# Fitting an antibody to a helical patch of synaptotagmin

This site on synaptotagmin poses a mixed chemical problem. Its helices place hydrophobic side chains beside acidic and basic ones, while the adjoining loops expose backbone groups that need hydrogen-bond partners once water is displaced. The binder, an antibody Fv, must accommodate all of these together. Every structure and binding change here is computed by a model that assesses predicted interfaces, and none is measured.

Target sequence: MIKADPYVKIHLMQNGKRLKKKKTTIKKNTLNPYYNESFSFEVPFEQIQKVQVVVTVLDYDKIGKNDAIGKVFVGYNSTGAELRHWSDMLANPRRPIAQWHTLQVEEEVDAMLAVKK

Starting antibody: VH: DVQLQESGPSLVKPSQTLSLTCSVTGDSFIGSLYSWIRKFPGNRLEYMGYVSYFGLTNYNPSLKSRISITRDTSKNQYYLDLNSVTTEDTATYYCANLVIGYWGQGTLVTVSA VL: DIVLTQSPATLSVTPGNSVSLSCRASQSVRTDLHWYQQKSHESPRLLIKYASERMSGIPSRFSGSGSGTDFTLSINSVETEDFGMYFCQQDGSQPWTFGGGTKLEIK

Predicted complex (target, then binder):
Amino acid sequence: MIKADPYVKIHLMQNGKRLKKKKTTIKKNTLNPYYNESFSFEVPFEQIQKVQVVVTVLDYDKIGKNDAIGKVFVGYNSTGAELRHWSDMLANPRRPIAQWHTLQVEEEVDAMLAVKK
Amino acid sequence: DVQLQESGPSLVKPSQTLSLTCSVTGDSFIGSLYSWIRKFPGNRLEYMGYVSYFGLTNYNPSLKSRISITRDTSKNQYYLDLNSVTTEDTATYYCANLVIGYWGQGTLVTVSA
Amino acid sequence: DIVLTQSPATLSVTPGNSVSLSCRASQSVRTDLHWYQQKSHESPRLLIKYASERMSGIPSRFSGSGSGTDFTLSINSVETEDFGMYFCQQDGSQPWTFGGGTKLEIK
Repeated sequence: MIKADPYVKIHLMQNGKRLKKKKTTIKKNTLNPYYNESFSFEVPFEQIQKVQVVVTVLDYDKIGKNDAIGKVFVGYNSTGAELRHWSDMLANPRRPIAQWHTLQVEEEVDAMLAVKK
Repeated sequence: DVQLQESGPSLVKPSQTLSLTCSVTGDSFIGSLYSWIRKFPGNRLEYMGYVSYFGLTNYNPSLKSRISITRDTSKNQYYLDLNSVTTEDTATYYCANLVIGYWGQGTLVTVSA
Repeated sequence: DIVLTQSPATLSVTPGNSVSLSCRASQSVRTDLHWYQQKSHESPRLLIKYASERMSGIPSRFSGSGSGTDFTLSINSVETEDFGMYFCQQDGSQPWTFGGGTKLEIK
């Protein structure tokens, strides 16, 4: 049986710079983690179309670097379901909007973010 | 209900600027992205670009040197300017919110001497 | 640019029969693939979003499937009102692109 210790990092980003970071708890020995956690970010109204919320799923490794399982972002320069989620959120203030997102390869997502590493 | 309607000239001469207006009525527009799409003779559709409520744009690179999409949020209007047109720009032009799938009726623009 | 290749270009069918329309992407678009119908003198009408999610008000005889590069729109028991053009559209990568269309016509 393949085992993983997944957790999720969430970054608020703008212009390739990480502004805020949040992370979930680590779920041990599971390929189907369930998180019921919420995080809030304060963004000035005039900046809301210029930021990105980046979700990275990682496998915790206490000895080495944690490997990214996958990554996705919503907000500026997103497309597809990610852009629709952001658009729906802005059109429906104070209403929770849920959306399925498919994780992408970290390197490809980082290229789209124009990350300043 | 959201409604979109294109307006502007039906005939434009080569080398001129094609200017169209999209008038939007209905729901809140803060989260919306308004796109321009054109349909050529022969039924080929081309995404041209979008503008957000906040004025952020995305343009098809094939048009980037010639296209400008702008907005006036006080009038709920969105504008397309396409510079230096040729007869190959003859098409039916649509404005749309492609994220939610709502399109205007389209307007035929002919580029002819 | 991601090229969407629709096949066949024209599909002749007798009402009551079922058909499948193909859309193939040159690169993966995950499930960011949408299907439109456009009848003569009308605006495009969104039928299916995200490969398989039927829009409200669209008859259940329409269904979509696929992911990645290969997508199918199925119409079970074609009705006379279904004739017209069908386009696939991807928004998984900029610039957003449309397929060349399939014309569904009466046999």

Residues are numbered sequentially along each chain, not by an antibody convention. Initially, the heavy chain covers target F45, I48, Q49 and Y76, the light chain meets target T79 through E82 as well as T102 and Q104, and both reach L83 and R84. Each round edits the current lead, meaning the best design so far.

## Round 1

The edit is heavy-chain I to R at position 100, in CDR-H3, where the isoleucine has no consistent contact with the target. Introduced into the starting design, it produces a predicted gain in binding and is carried forward.

The arginine forms a salt bridge with target D88, and heavy-chain F29 settles against target A91. A long, positive side chain probably helps by reaching an acid that isoleucine cannot pair with.

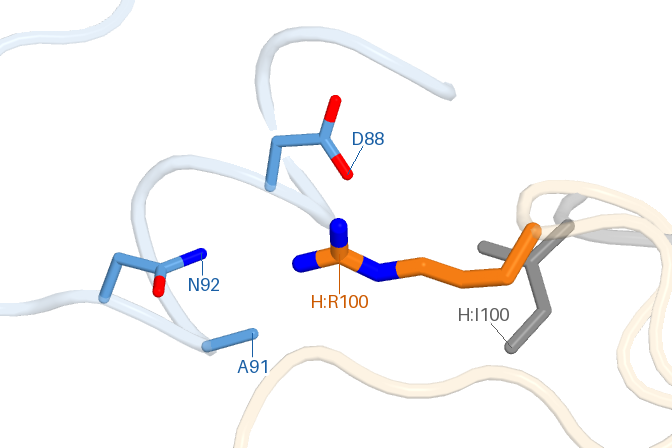
Heavy-chain I to R at position 100, with the old side chain gray, the new one orange, and target D88, A91 and N92 blue. Here and below, any dashes link polar atoms that lie close in one sampled model; the text goes by what most predictions agree on, which may be fewer bonds.

## Round 2

Heavy-chain G to M at position 31 replaces a CDR-H1 glycine whose backbone hydrogen-bonds to target S87. Predicted binding is on par with the current lead, which stays unchanged.

Methionine lies against target F45, I48, Q49 and L90, and its backbone bonds to Q49 instead. Among other shifts, heavy-chain F54 leaves target I48 and light-chain D91 loses its bond to target T79. Gains and losses appear to cancel.

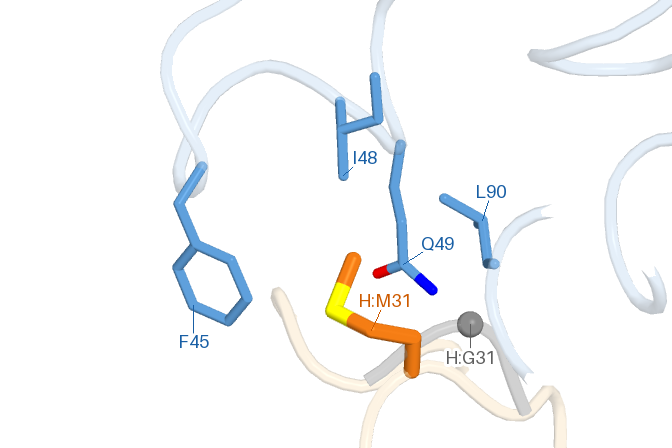
Heavy-chain G to M at position 31 beside target F45, I48, Q49 and L90, with the old binder overlaid on the new pose.

## Round 3

Light-chain G to I at position 92 alters a CDR-L3 glycine that grazes target T79. If you make this edit, predicted binding drops sharply, so glycine stays.

The variant has no reliably modelled pose from which to read contacts. One possibility is that a bulky, branched side chain crowds the loop or restricts its shape.

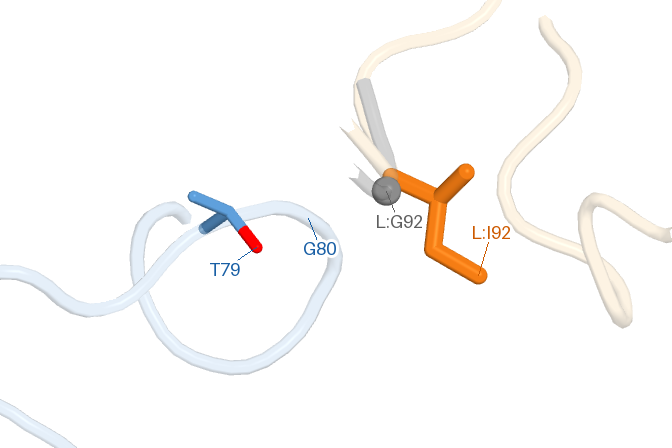
Light-chain G to I at position 92, with target T79 and G80.

## Round 4

Heavy-chain L to A at position 56 shortens a CDR-H2 side chain resting on target Y76. Our model suggests that this hinders recognition, and leucine is retained.

Alanine makes no lasting contact, and the light chain loses a hydrogen bond to target Q104 and some packing on R84. A methyl group is probably too short to reach the tyrosine ring.

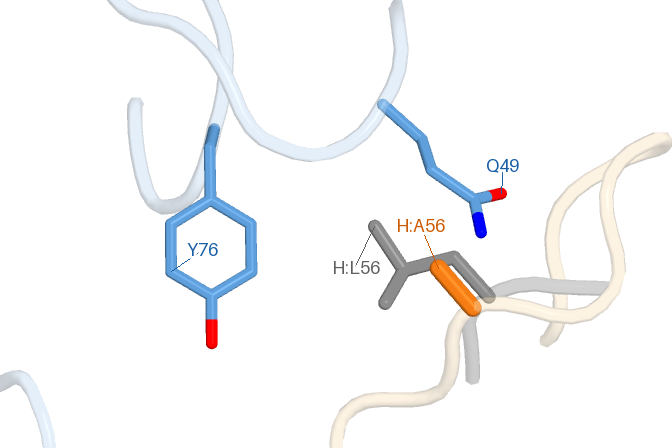
Heavy-chain L to A at position 56, with target Q49 and Y76.

## Round 5

The edit is light-chain R to Y at position 30, in CDR-L1. The arginine forms a salt bridge with target E82, hydrogen-bonds to Q104 and the T102 backbone, and lies against both of those residues. Tyrosine is predicted to be strongly unfavorable for binding and is discarded.

The resulting pose is uncertain, but a neutral ring cannot form the salt bridge, which plausibly contributes to the loss.

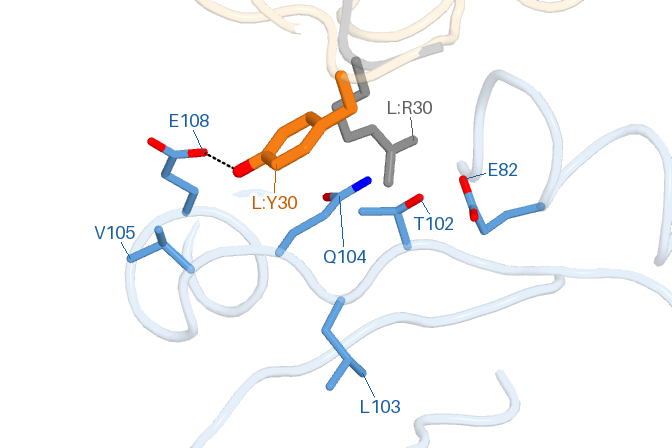
Light-chain R to Y at position 30, with target E82, T102, Q104 and E108.

## Round 6

Light-chain D to T at position 91 changes a CDR-L3 residue whose backbone hydrogen-bonds to target T79 and G80. In the current lead, it produces a loss in computed binding, so aspartate stays.

Both bonds survive, and light-chain Y50 gains one to the target G80 backbone, although light-chain K49 loses contact with target R84. These shifts explain little. The aspartate's negative charge may matter near that arginine.

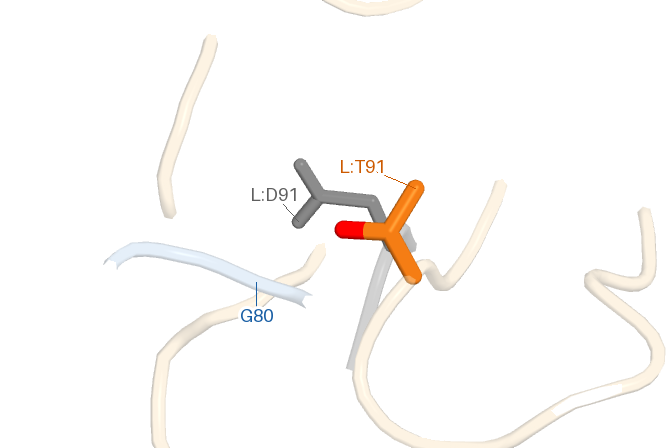
Light-chain D to T at position 91, with target G80.

## Round 7

This round combines heavy-chain F to D at position 54, light-chain R to L at position 30 and light-chain S to H at position 93. The CDR-H2 phenylalanine covers target F45, I48 and Q49, the arginine engages E82, T102 and Q104, and the CDR-L3 serine brushes T79. The variant is predicted to bind more loosely than the current lead and is dropped.

Aspartate contacts only target K50, leucine keeps only T102, and histidine finds no regular partner. Backbone bonds to target S87 and T79 also disappear. Lost hydrophobic cover and the missing salt bridge are both plausible causes, but this round cannot separate them.

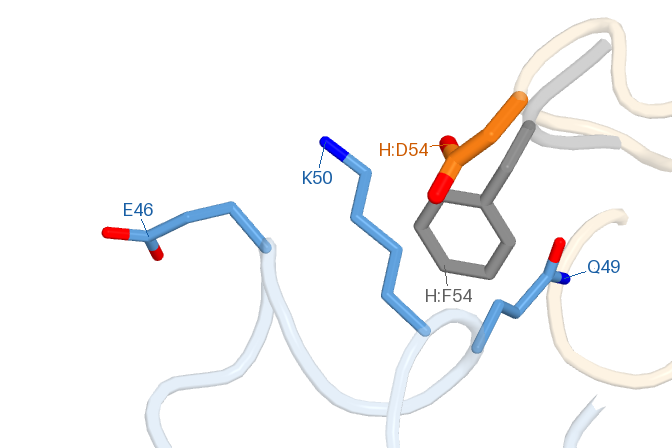
Heavy-chain F to D at position 54 beside target E46, Q49 and K50, with the old binder overlaid on the new pose.

## Round 8

Light-chain Q to R at position 94 replaces a CDR-L3 glutamine with no persistent target contact. If you make this edit, predicted binding goes up, and the variant becomes the current lead.

Arginine hydrogen-bonds to the backbone of target N77 and S78, probably because its guanidinium group can donate to neighboring carbonyls at once. This apparently outweighs losing the salt bridge between heavy-chain R100 and target D88.

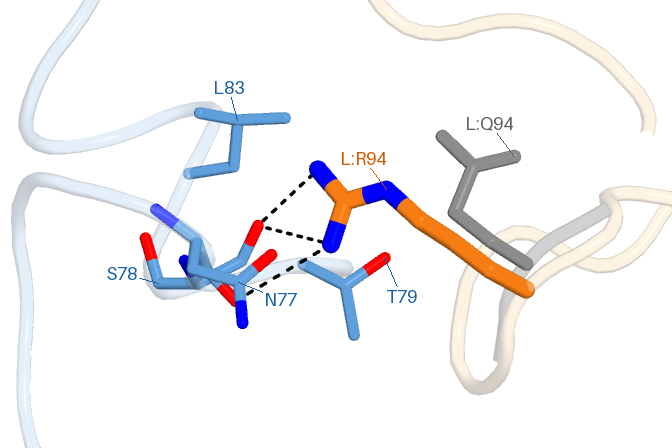
Light-chain Q to R at position 94, with target N77, S78, T79 and L83.

## Round 9

Light-chain R to H at position 94 exchanges the arginine bonded to target N77 and S78. Our model suggests that recognition suffers, so arginine remains.

Histidine keeps the backbone bond to target S78 and leans on T79, but misses N77. It likely lacks the reach and the donors to span this loop.

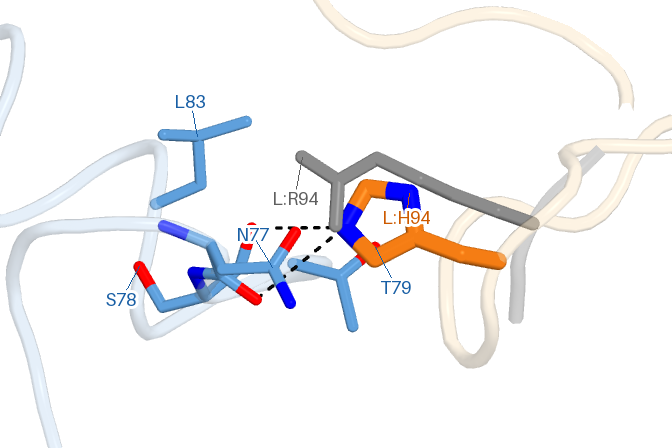
Light-chain R to H at position 94, with target N77, S78, T79 and L83.

## Round 10

Light-chain G to S at position 92 adds a side chain where glycine skims target T79. The edit is predicted to be neutral for binding and is not adopted.

Serine touches target T79 just as lightly, while light-chain D91 gains packing on target G80. A small residue seems to fit without adding much.

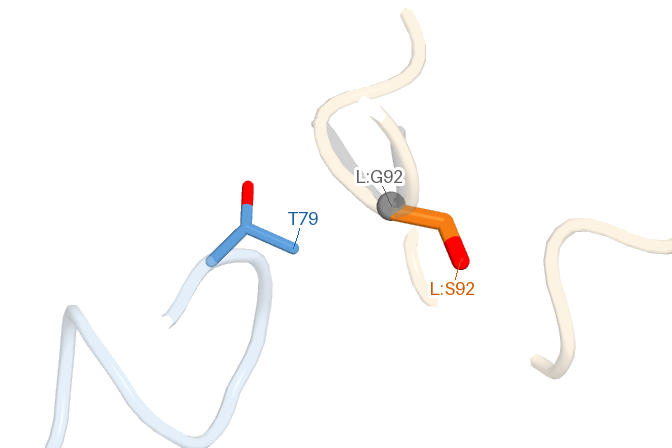
Light-chain G to S at position 92, with target T79.

## Round 11

Light-chain G to Y at position 92 replaces the same glycine beside target T79. Introduced into the current lead, it produces a predicted loss in binding and is set aside.

Tyrosine only grazes target T79, G80 and Q104. Heavy-chain S52 gains a bond to target Q49, but light-chain R30 loses its hold on target T102 and its packing on Q104. The ring probably disturbs that arginine while offering little itself.

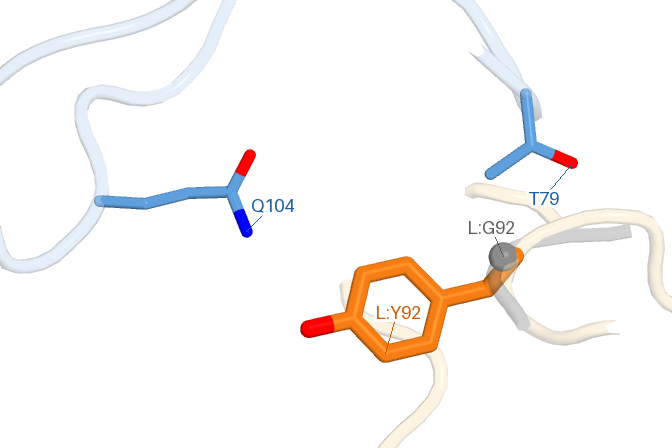
Light-chain G to Y at position 92, with target T79 and Q104.

## Round 12

Three heavy-chain edits come together: L to V at position 56 and, in CDR-H3, L to F at position 98 and R to K at position 100. Heavy-chain L56 rests on target Q49 and Y76, L98 brushes target R84, and R100 now only skims target D88 and A91. Modelled binding is about level with the current lead, so none is kept.

Valine retains target Y76, phenylalanine meets L83 and R84, and lysine has no stable partner. Heavy-chain V99 shifts from target R84 to S87. Packing seems to be redistributed without net benefit.

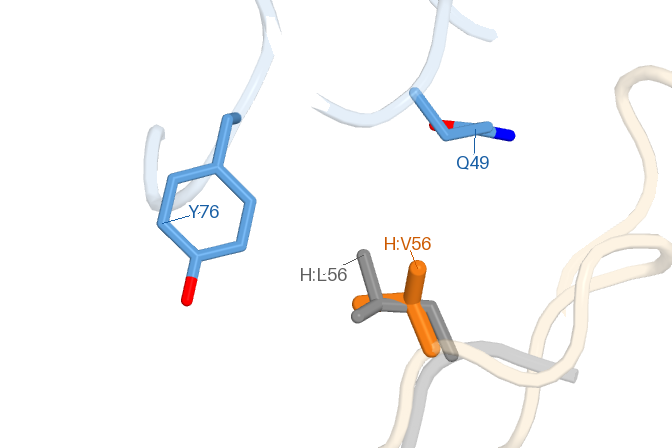
Heavy-chain L to V at position 56, with target Q49 and Y76.

## Round 13

The edits are heavy-chain N to L at position 58, heavy-chain V to I at position 99 and light-chain G to V at position 92. The CDR-H2 asparagine has no regular contact, the CDR-H3 valine lies against target R84, and the glycine grazes T79. If you make all three, predicted binding goes down, so the current lead stands.

The edited positions keep the same contacts, but light-chain R30 loses its bond to target T102 and its packing on Q104. The resemblance to round 11 suggests bulk at light-chain position 92, though that edit is not isolated here.

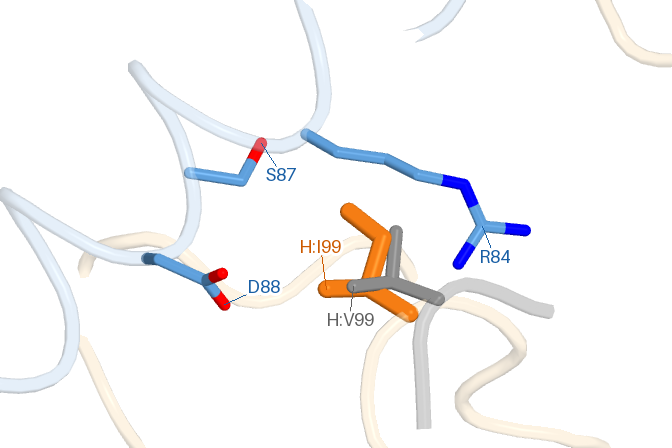
Heavy-chain V to I at position 99, with target R84, S87 and D88.

## Round 14

Light-chain D to I at position 32 replaces a CDR-L1 aspartate that sits against target G80, hydrogen-bonds to the A81 backbone and lies near the like-charged E82. Our model suggests that this severely hinders recognition, and aspartate is kept.

No dependable pose emerges. Aspartate probably accepts a bond from an exposed amide at the start of the target helix, a role that isoleucine cannot fill and that may outweigh the charge repulsion.

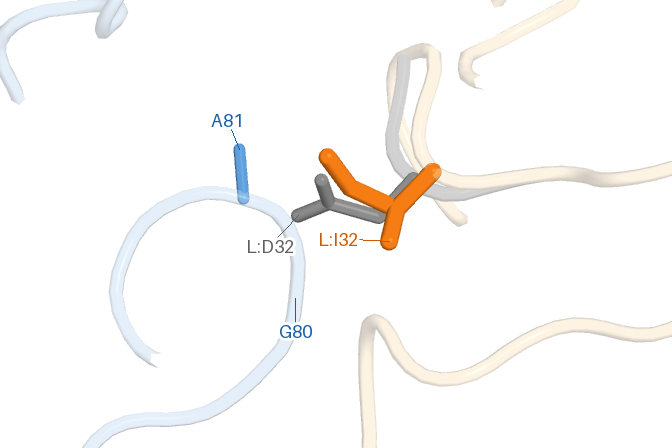
Light-chain D to I at position 32, with target G80 and A81.

## Round 15

Light-chain R to Y at position 30 is now applied to the lead carrying light-chain R94. The original arginine still engages target E82, T102 and Q104. As in round 5, the edit is predicted to be highly unfavorable and is discarded.

This time, tyrosine lies against target T102 and Q104 and hydrogen-bonds to E108, while heavy-chain F54 leaves target I48. The new bond apparently cannot replace arginine's salt bridge and hydrogen bonds.

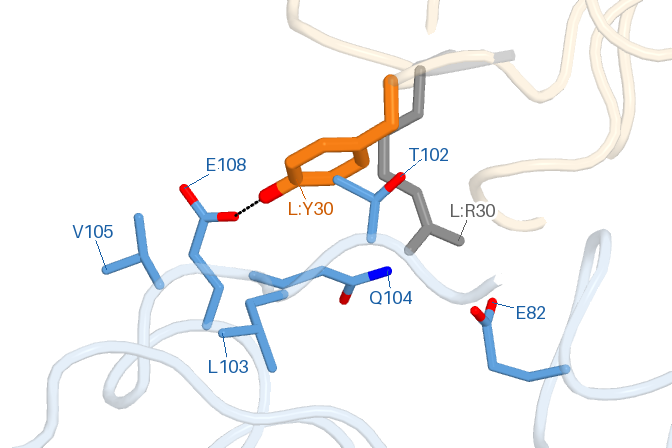
Light-chain R to Y at position 30, with target E82, T102, Q104 and E108.

## Round 16

Heavy-chain G to D at position 101 changes a CDR-H3 glycine with no sustained target contact. Introduced into the current lead, it produces a gain in predicted binding and is carried forward.

Aspartate does not engage the target either, and the only new contact is light-chain D91 against target G80. The contacts do not clearly explain the gain, though an indirect effect on loop shape or charge is possible.

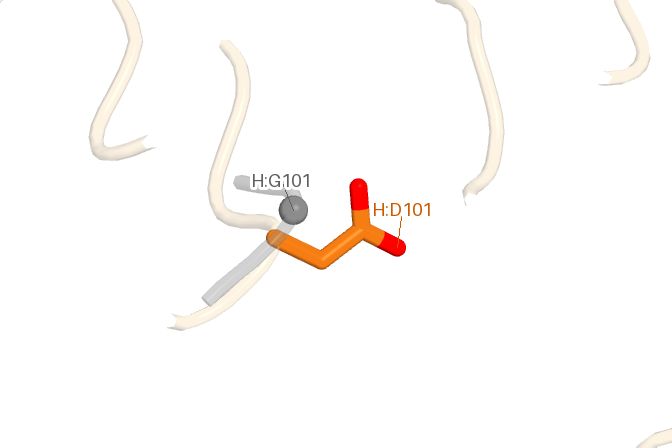
Heavy-chain G to D at position 101, with no target residue near enough to draw.

## Round 17

This round combines heavy-chain I to L at position 30 (CDR-H1), light-chain Y to L at position 50 (CDR-L2) and light-chain W to F at position 96 (CDR-L3). Isoleucine contacts target F45, tyrosine covers A81, R84 and Q99, and tryptophan bonds to T79 and rests on L83. The variant is predicted to bind more tightly and becomes the current lead.

Heavy-chain L30 keeps target F45 and adds a backbone bond to Q49, while light-chain L50 and F96 retain only target A81 and L83, respectively. Light-chain H34 gains a hydrogen bond to target R84, and light-chain R94 adds one to target N77. The backbone bond to target T79 passes from light-chain D91 to G92. Smaller side chains may let their neighbors settle closer, but no single edit can take the credit.

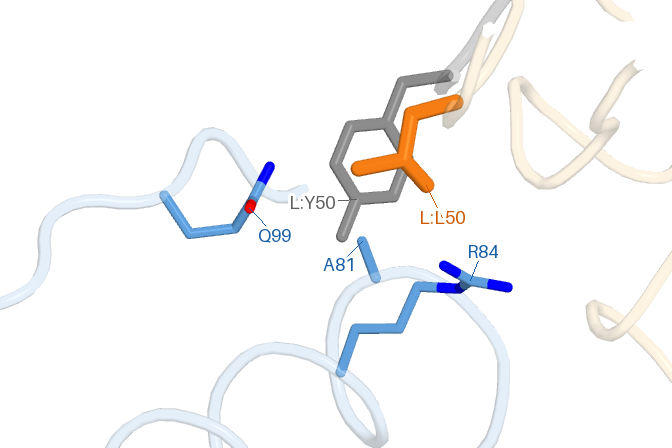
Light-chain Y to L at position 50, with target A81, R84 and Q99.

## What this target asks of a binder

The best design overall comes from round 17 and is predicted to bind far better than the start. It carries heavy-chain L30, R100 and D101 with light-chain L50, R94 and F96.

Final antibody: VH: DVQLQESGPSLVKPSQTLSLTCSVTGDSFLGSLYSWIRKFPGNRLEYMGYVSYFGLTNYNPSLKSRISITRDTSKNQYYLDLNSVTTEDTATYYCANLVRDYWGQGTLVTVSA VL: DIVLTQSPATLSVTPGNSVSLSCRASQSVRTDLHWYQQKSHESPRLLIKLASERMSGIPSRFSGSGSGTDFTLSINSVETEDFGMYFCQQDGSRPFTFGGGTKLEIK

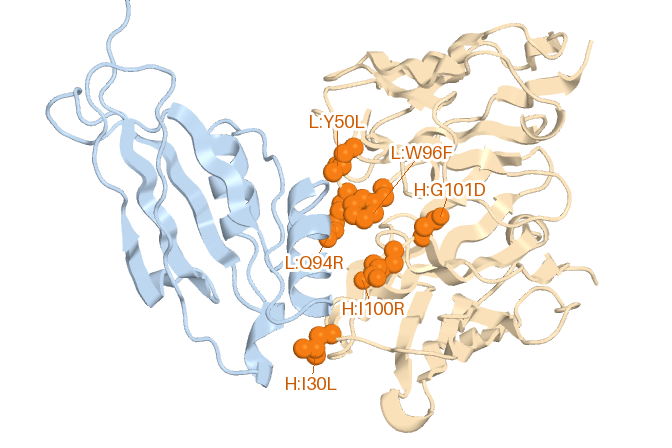
The final complex, with the target pale blue, the binder pale orange and side chains that differ from the start as orange spheres.

On the light chain, the predictions favor well-placed polar groups: arginine at 30 for target E82 and T102, aspartate at 32 for the A81 backbone, and arginine at 94 for the N77 and S78 backbone. They also favor aspartate at 91, which forms a salt bridge with target R84 in the final model.

Hydrophobic side chains carry much of the rest. Heavy-chain L30 and F54 cover target F45, heavy-chain L56 reaches target Y76, and heavy-chain L33 and light-chain F96 share target L83. Heavy-chain R100 and D101 are each favored when introduced, although neither holds a steady contact in the final complex.

The predictions argue against removing the charged side chains at light-chain positions 30, 32, 91 and 94, trimming heavy-chain position 56 to alanine, or placing a bulky residue at light-chain position 92, where glycine or serine fits best.